User: I have an antibody Fv designed against mouse interleukin-15. How does it sit on its target?
Target: NWIDVRYDLEKIESLIQSIHIDTTLYTDSDFHPSCKVTAMNCFLLELQVILHEYSNMTLNETVRNVLYLANSTLSSNKNVAESGCKECEELEEKTFTEFLQSFIRIVQMFINTS
Starting design: VH: QVQLVQSGAEVKKPGSSVKVSCKASGYTFILRYMHWVRQAPGQGLEWIGVISPLDGKTAYNQKFKGRATITADKSTSTAYMELSSLRSEDTAVYYCAREGYNFYGLSGLLRVWGQGTLVTVSS VL: QIQLTQSPSSLSASVGDRVTITCSASSSVDDIYWYQQKPGKAPKAWIYKTSALVSGVPSRFSGSGSGTDYTLTISSLQPEDFATYYCQQDYNGPYTFGGGTKVEIK

Co-folded model of the target and the binder:
Amino acid sequence: NWIDVRYDLEKIESLIQSIHIDTTLYTDSDFHPSCKVTAMNCFLLELQVILHEYSNMTLNETVRNVLYLANSTLSSNKNVAESGCKECEELEEKTFTEFLQSFIRIVQMFINTS
Amino acid sequence: QVQLVQSGAEVKKPGSSVKVSCKASGYTFILRYMHWVRQAPGQGLEWIGVISPLDGKTAYNQKFKGRATITADKSTSTAYMELSSLRSEDTAVYYCAREGYNFYGLSGLLRVWGQGTLVTVSS
Amino acid sequence: QIQLTQSPSSLSASVGDRVTITCSASSSVDDIYWYQQKPGKAPKAWIYKTSALVSGVPSRFSGSGSGTDYTLTISSLQPEDFATYYCQQDYNGPYTFGGGTKVEIK
């Protein structure tokens, strides 16, 4: 569920206080509710870069768990189709810290509307 | 801006091979599957296969009977498709096409296409 | 593998006409994708997940359907809409495309 996803994202936020992450990621900081599934998919897609670029075991396990939980929870929303939404690469690149903050915000929106 | 730029047109003899390149820019190359599709003159679209640039895993349309080989070079953000044992019916425009999103309803959409590479097979 | 049959294979229509193109699958699929192609150009992604418009696609386009029967509709045809439209599935096996529907000026 989305509450577990938020918990894991906050854990990642904690972990990066001691793990240097200099990767920038495409980040939807102004997502529109009519594109919330598209935006969530962009966050999930971009988060996978961390698994490729970093080898810290705790970070990678937590990221994999976020991806698993979010995909499982989104599957209950299958058949949702959104028109006119931005491609992930049309979004601004942000620091990983800014990316996580925006990611937590969209997860909170999913919590509040479910 | 996302772009896929393909190598130039080729004229080949039957029985030879062709290798078409597709250079990607404007996105994170390893995150998106790369597909190859061809179109014979005046005809429809035919899927050849797909590669995951992250791990090099591929899948192919059975019709090509192991004649097609799709590869990717992460260091140059370039995908390749090689077709061997060419026949006249392989004359077509060959396209690379990048998959959109990998989650829930977008994984099958070929959102960005290269400009196409005409391969002419004639004796 | 799933075969997609498009109807009609071609049509002639005037600017302002309502145009409907069908795509029938040989067995049930979850969703259909649509592409627009103009002569000498690569296809463009047009509609995904049956009914969602790709960004920049005009609102006169719509998609609908389920199971084996899907449609693309243009509510009021414009000069720039004359093209060939292809449907595609990704449900099982290799991706397959319909044979295309060519929309021509009358």

Expert: All structures and outcomes here are computed predictions, with no binding measured. HC and LC mark the binder's heavy and light chains, each numbered sequentially.

HC Arg32 and Arg98 form salt bridges with target Glu89, and HC Arg111 pairs with target Glu87. In CDR-H3, HC Phe103 and Tyr104 lie against the helices around target Leu44, Asn71 and Leu74. CDR-L2 follows the target loop from Ala81 to Gly84. This design is the initial parent sequence.

User: What verdict would you give HC S52D, K57D, Y101N and Y104F together?

Expert: HC Ser52 and Lys57 have no stable contacts. HC Tyr101 touches target Cys42 and Cys88, and HC Tyr104 meets target Asn71, Leu74 and Ser75. The verdict is favourable: predicted binding goes up, and this mutant becomes the parent sequence. HC Asn101 hydrogen-bonds to target Glu89 and, through its backbone, Asn41, while HC Phe104 reaches target Lys78. The new hydrogen bonds may help, though no single change can be credited.

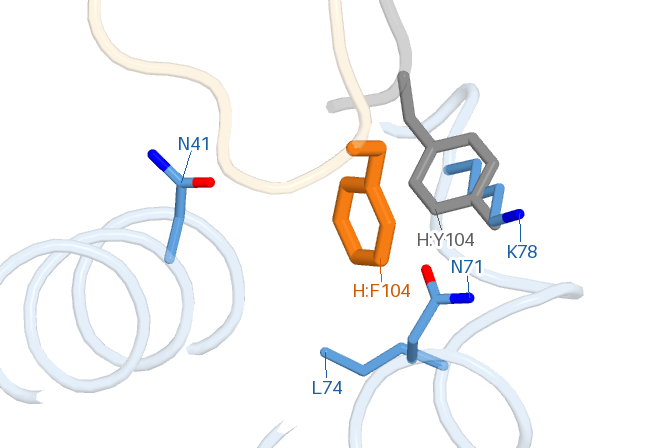
HC Y104F, with the old side chain gray, the new one orange, and target Asn41, Asn71, Leu74 and Lys78 blue. The close-ups each come from a single predicted structure, whose polar contacts are dashed; only those that persist from model to model count as bonds in the text.

User: After HC N101H and N102V, does predicted binding go down?

Expert: HC Asn101 makes those hydrogen bonds, while HC Asn102 grazes target Asn41 and Leu45. Yes, predicted binding falls sharply. No reliable pose emerges, but histidine may fit poorly where the smaller amide sits.

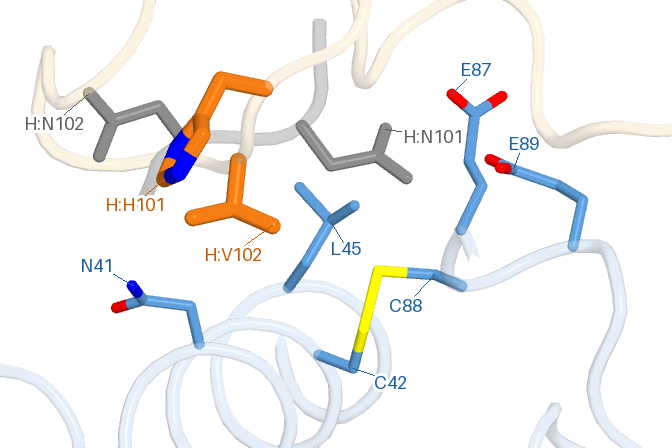
HC N101H and N102V with target Asn41, Leu45, Cys88 and Glu89.

User: Does HC I30L with LC S55K weaken the modelled interaction?

Expert: HC Ile30 rests against target His52, and LC Ser55 skims target Gly84, Cys85 and Glu90. Yes, the predicted interaction weakens greatly. The complex is too uncertain for contacts to explain why.

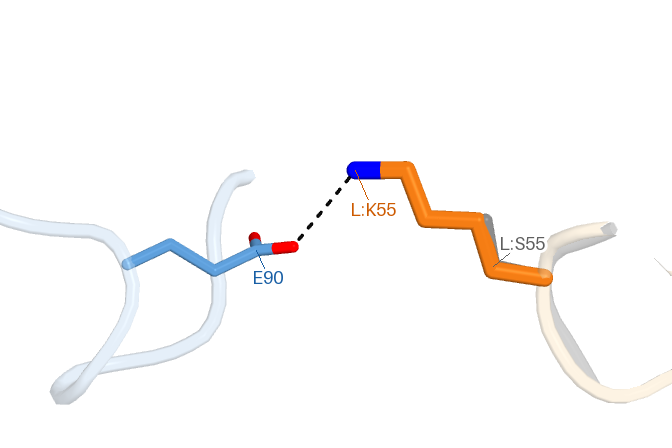
LC S55K with target Glu90.

User: What's the binding verdict on HC L54M plus F103H?

Expert: HC Leu54 brushes target His52, while HC Phe103 nestles among target Leu44, Leu45, Gln48, Leu67 and Asn71. Unfavourable: weaker predicted binding. HC Met54 settles against target His52, but HC His103 keeps only target Leu45 and Gln48. A polar ring probably suits this leucine-rich patch less well.

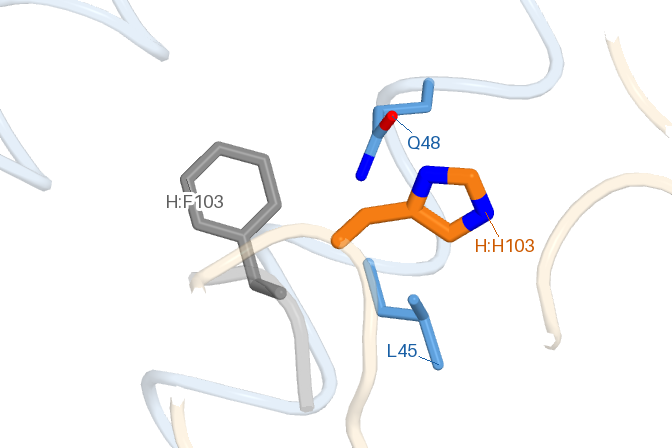
HC F103H with target Leu45 and Gln48.

User: Up, down or flat: computed binding after HC Y27N?

Expert: HC Tyr27, in CDR-H1, leans on target Glu89. Predicted binding is far down, with no dependable pose. The ring may support the loop beside that glutamate in a way asparagine cannot.

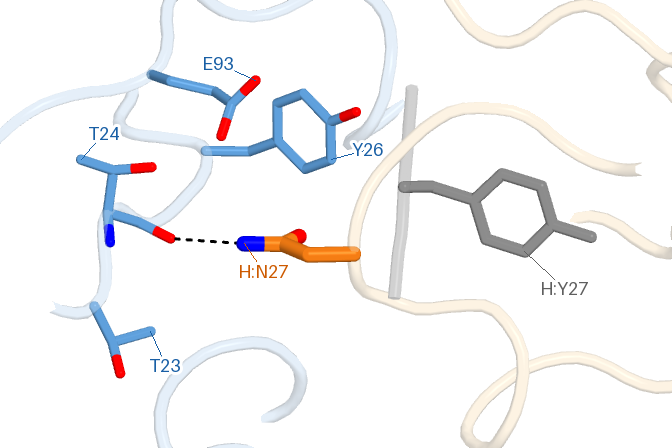
HC Y27N with target Thr23, Thr24, Tyr26 and Glu93.

User: Would LC K49W be expected to bind better or worse than the parent sequence?

Expert: LC Lys49 touches target Ala81. The mutant is predicted to bind worse. Tryptophan keeps that contact and adds target Asn79, but CDR-H1 loses contacts with target Tyr26, Gln48 and Val49. The bulky ring may nudge the whole Fv.

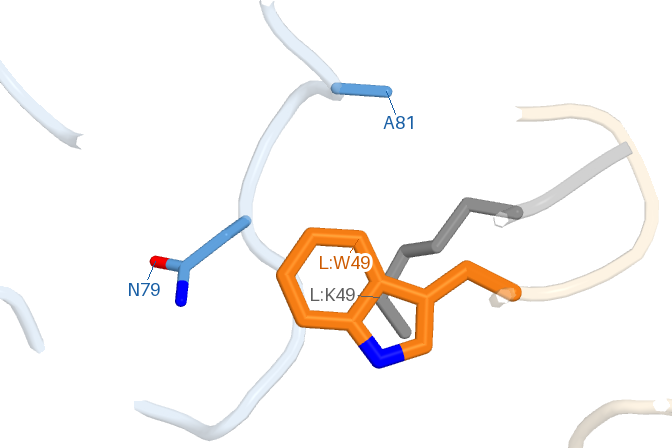
LC K49W with target Asn79 and Ala81.

User: How would you judge HC L31S with LC Y48I?

Expert: HC Leu31 meets target Gln48. LC Tyr48, in the framework, touches target Ala81 and hydrogen-bonds to the Glu82 backbone. Unfavourable: predicted binding goes down. HC Ser31 only grazes target Leu45, and LC Ile48 has no lasting contact. Both lost packing and the missing tyrosine hydroxyl could contribute.

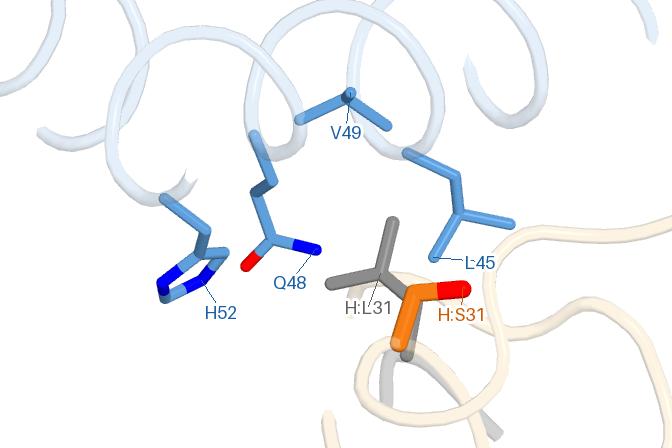
HC L31S with target Leu45, Gln48, Val49 and His52.

User: Does modelled binding drop after HC L31H and F104E?

Expert: HC Leu31 lies against target Gln48, and HC Phe104 against target Asn71, Leu74 and Lys78. Yes, predicted binding drops steeply, leaving no trustworthy pose. A carboxylate is plausibly costly where a ring covers leucine, though histidine may share the blame.

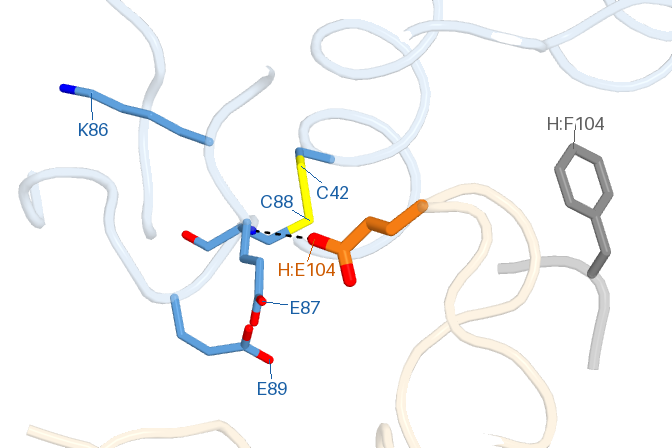
HC F104E with target Lys86, Glu87, Cys88 and Glu89.

User: Do HC D52G and N102G loosen the predicted interaction?

Expert: HC Asp52 has no regular target partner, and HC Asn102 lightly touches target Asn41 and Leu45. Yes, the modelled interaction weakens. HC Gly102 just brushes target Leu45, and HC Phe103 loses target Leu45 and Gln48. Glycine's flexibility may unsettle the neighbouring rings.

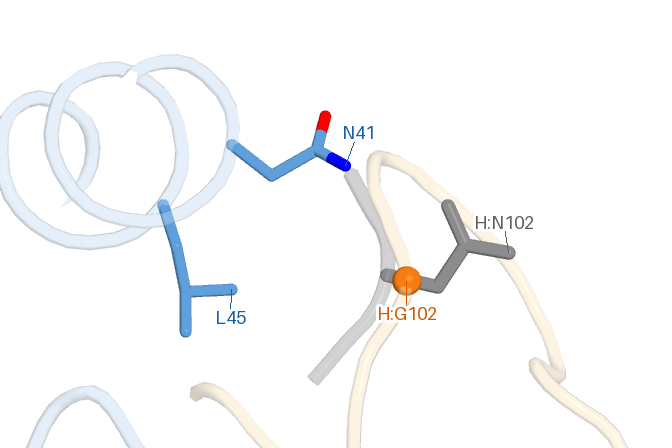
HC N102G with target Asn41 and Leu45.

User: What's the verdict on HC R32A with N102F?

Expert: HC Arg32 rests on target Leu45 and forms salt bridges with Glu46 and Glu89, whereas HC Asn102 hardly engages. Strongly unfavourable: much weaker predicted binding. The placement is unreliable, but removing a positive charge from this acidic patch is a likely cost.

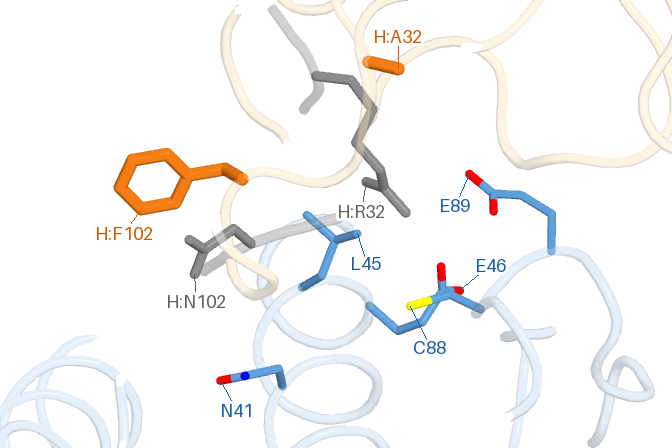
HC R32A and N102F with target Asn41, Leu45, Glu46 and Glu89.

User: Is computed binding up, down or flat with HC R98D and N102Y?

Expert: HC Arg98 pairs with target Glu89, and HC Asn102 skims target Asn41 and Leu45. Down, in the prediction. HC Tyr102 reaches target Thr38 and hydrogen-bonds to Glu87, but the salt bridge disappears and the binder shifts. Target Glu89 may repel the new aspartate.

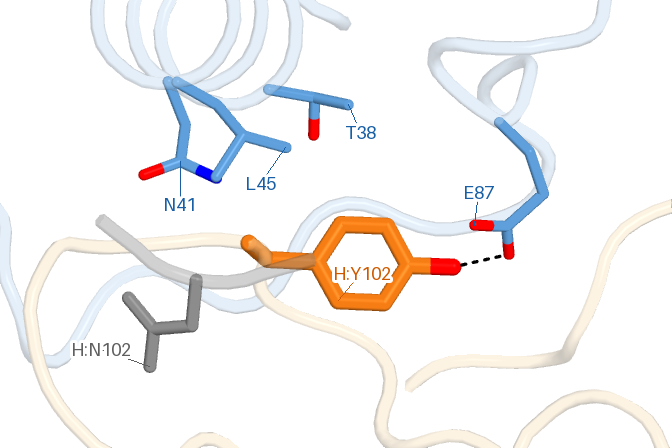
HC N102Y with target Thr38, Asn41, Leu45 and Glu87.

User: Would LC A52H do better or worse than the parent sequence?

Expert: LC Ala52 sits against target Ala81. Predicted binding is far worse, without a credible pose. There may be too little room for a ring beside this target loop.

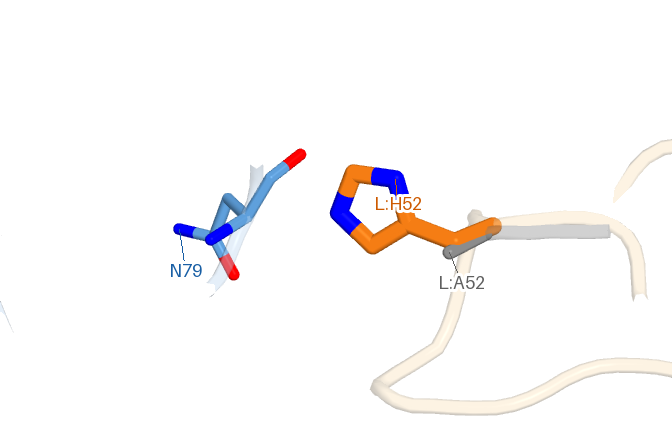
LC A52H with target Asn79.

User: What verdict would you give HC L54K plus L106Y?

Expert: HC Leu54, in CDR-H2, grazes target His52, and HC Leu106, in CDR-H3, has no stable contact. Very favourable: predicted binding rises greatly, making this mutant the parent sequence. HC Lys54 lies against target His52, HC Phe104 gains target Ser75, and HC Tyr106 stays unengaged. Lysine's charge may suit this acidic target, but these modest contact differences hardly explain so large a gain.

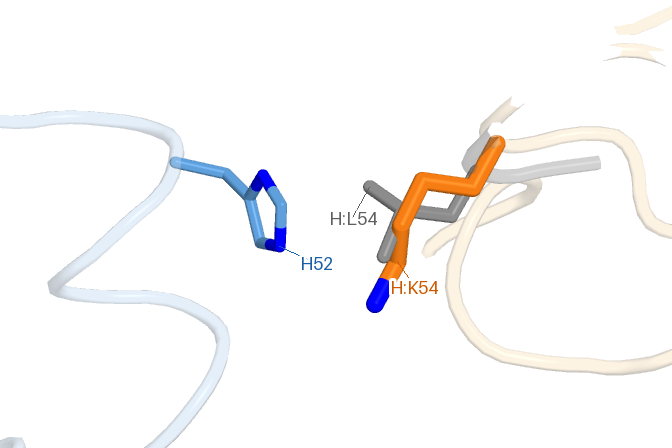
HC L54K with target His52.

User: After HC N102G and Y106R with LC S51N and Y91D, does modelled binding go down?

Expert: HC Asn102 brushes target Asn41 and Leu45, and LC Ser51 brushes target Ser83. Neither tyrosine holds the target. Yes, predicted binding falls. The HC Asn101 backbone gains a hydrogen bond to target Glu87, but HC Phe103 loses its backbone bond to target Asn41. Glycine may again loosen CDR-H3, though its effect is not isolated.

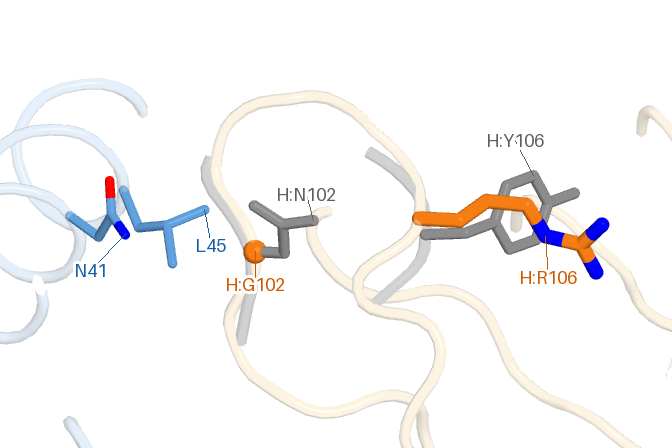
HC N102G and Y106R with target Asn41 and Leu45.

User: Does HC N101Y with LC A52G weaken the computed interaction?

Expert: HC Asn101 now hydrogen-bonds to target Asn41, Glu87 and Glu89, and LC Ala52 touches target Ala81. Yes, the predicted interaction is much weaker. HC Tyr101 trades those bonds for one to target Gln48, and LC Gly52 only skims the loop. Losing either the compact amide or the methyl group could matter.

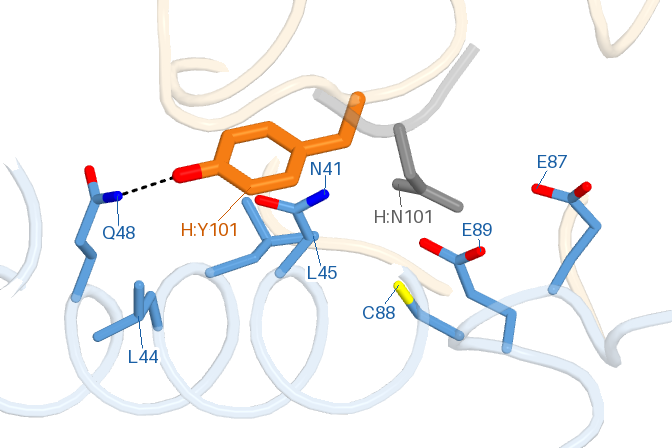
HC N101Y with target Asn41, Leu45, Gln48, Glu87 and Glu89.

User: What's the binding verdict on HC K54V?

Expert: HC Lys54 rests against target His52. Strongly unfavourable: far weaker predicted binding. Valine keeps that contact, but CDR-H1 contacts rearrange, with HC Arg32 losing target Leu45. This lone change suggests that lysine's charge or flexible length matters more than touching the histidine.

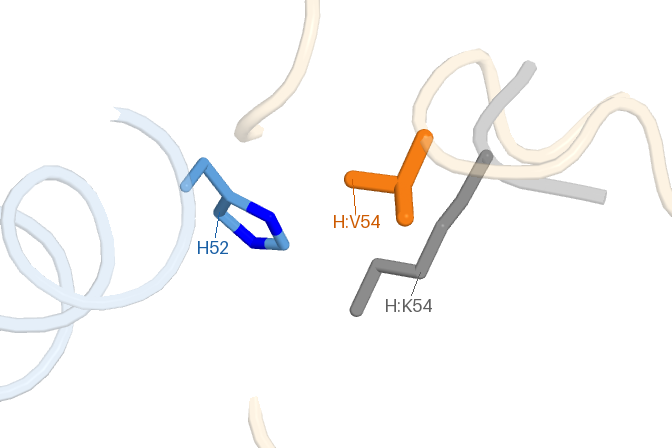
HC K54V with target His52.

User: Up, down or flat after LC L53Q?

Expert: LC Leu53 hydrogen-bonds through its backbone to target Ser83 and Gly84. Predicted binding is slightly up, so this mutant becomes the parent sequence. Glutamine keeps the same backbone bonds, and the contacts do not explain the small gain.

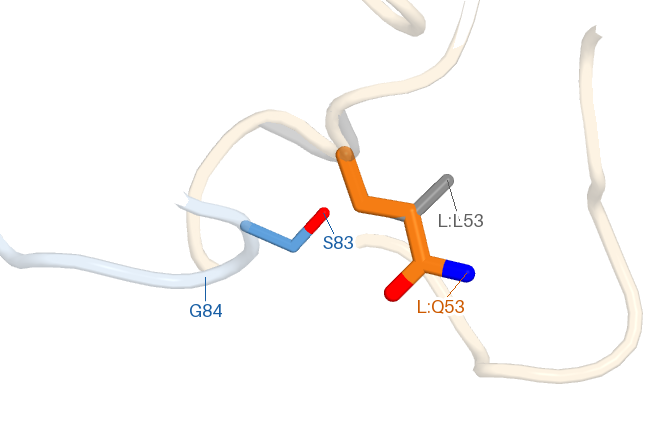
LC L53Q with target Ser83 and Gly84.

User: Would HC K54H with F103L be predicted to bind better or worse than the parent sequence?

Expert: HC Lys54 has no persistent contact in this parent, while HC Phe103 fills the leucine-rich patch. The mutant is expected to bind far worse. HC His54 is also unengaged, and HC Leu103 keeps target Leu44, Leu45 and Gln48 but misses Leu67 and Asn71. Leucine may be too small, and losing lysine may add to the cost.

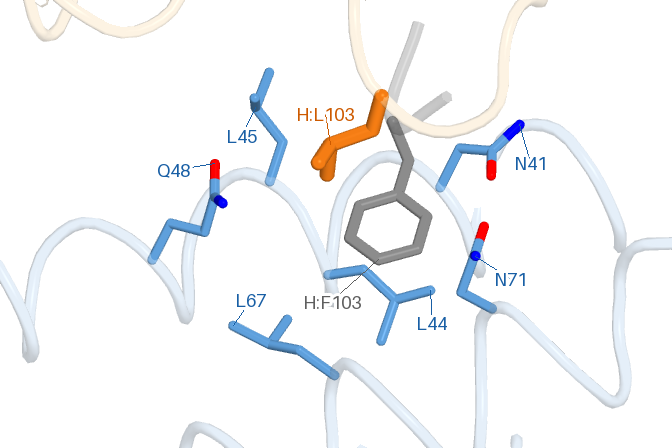
HC F103L with target Leu44, Leu45, Gln48, Leu67 and Asn71.

User: Which design is best overall?

Expert: The one carrying HC S52D, L54K, K57D, Y101N, Y104F and L106Y with LC L53Q, which is predicted to bind far better than the start, with a confidently modelled interface.
Its sequence: VH: QVQLVQSGAEVKKPGSSVKVSCKASGYTFILRYMHWVRQAPGQGLEWIGVIDPKDGDTAYNQKFKGRATITADKSTSTAYMELSSLRSEDTAVYYCAREGNNFFGYSGLLRVWGQGTLVTVSS VL: QIQLTQSPSSLSASVGDRVTITCSASSSVDDIYWYQQKPGKAPKAWIYKTSAQVSGVPSRFSGSGSGTDYTLTISSLQPEDFATYYCQQDYNGPYTFGGGTKVEIK

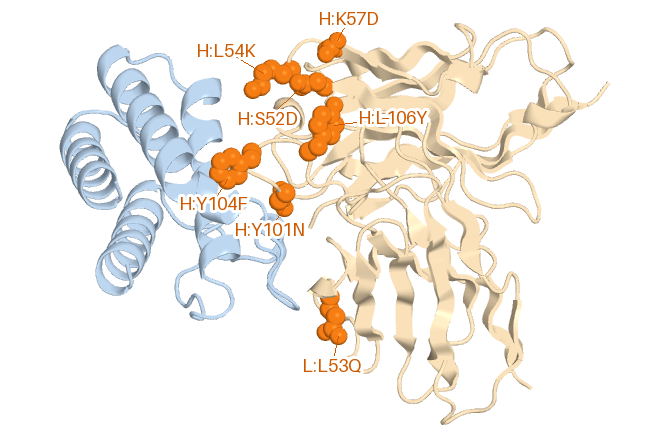
The final complex, with the target pale blue, the binder pale orange and side chains that differ from the start as orange spheres.

User: What does this target want from a binder?

Expert: The predictions favour arginines at HC 32, 98 and 111 around target Glu87 and Glu89, with a compact hydrogen-bonding amide at HC 101. On the target helices, they favour phenylalanines at HC 103 and 104 and aliphatic side chains at HC 30 and 31. Along the target's Ala81 to Gly84 loop, they favour LC Tyr48, a small LC Ala52 and backbone hydrogen bonds from LC 53. HC Tyr27 and Lys54 also appear worth keeping, though neither has a firm contact in the final complex.

Single changes argue against bulky rings at LC 49 and 52, asparagine at HC 27 and valine at HC 54. Combined changes warn, less conclusively, against removing the arginines at HC 32 and 98, shrinking HC Phe103, or placing a ring at HC 101, glycine at HC 102 or an acid at HC 104.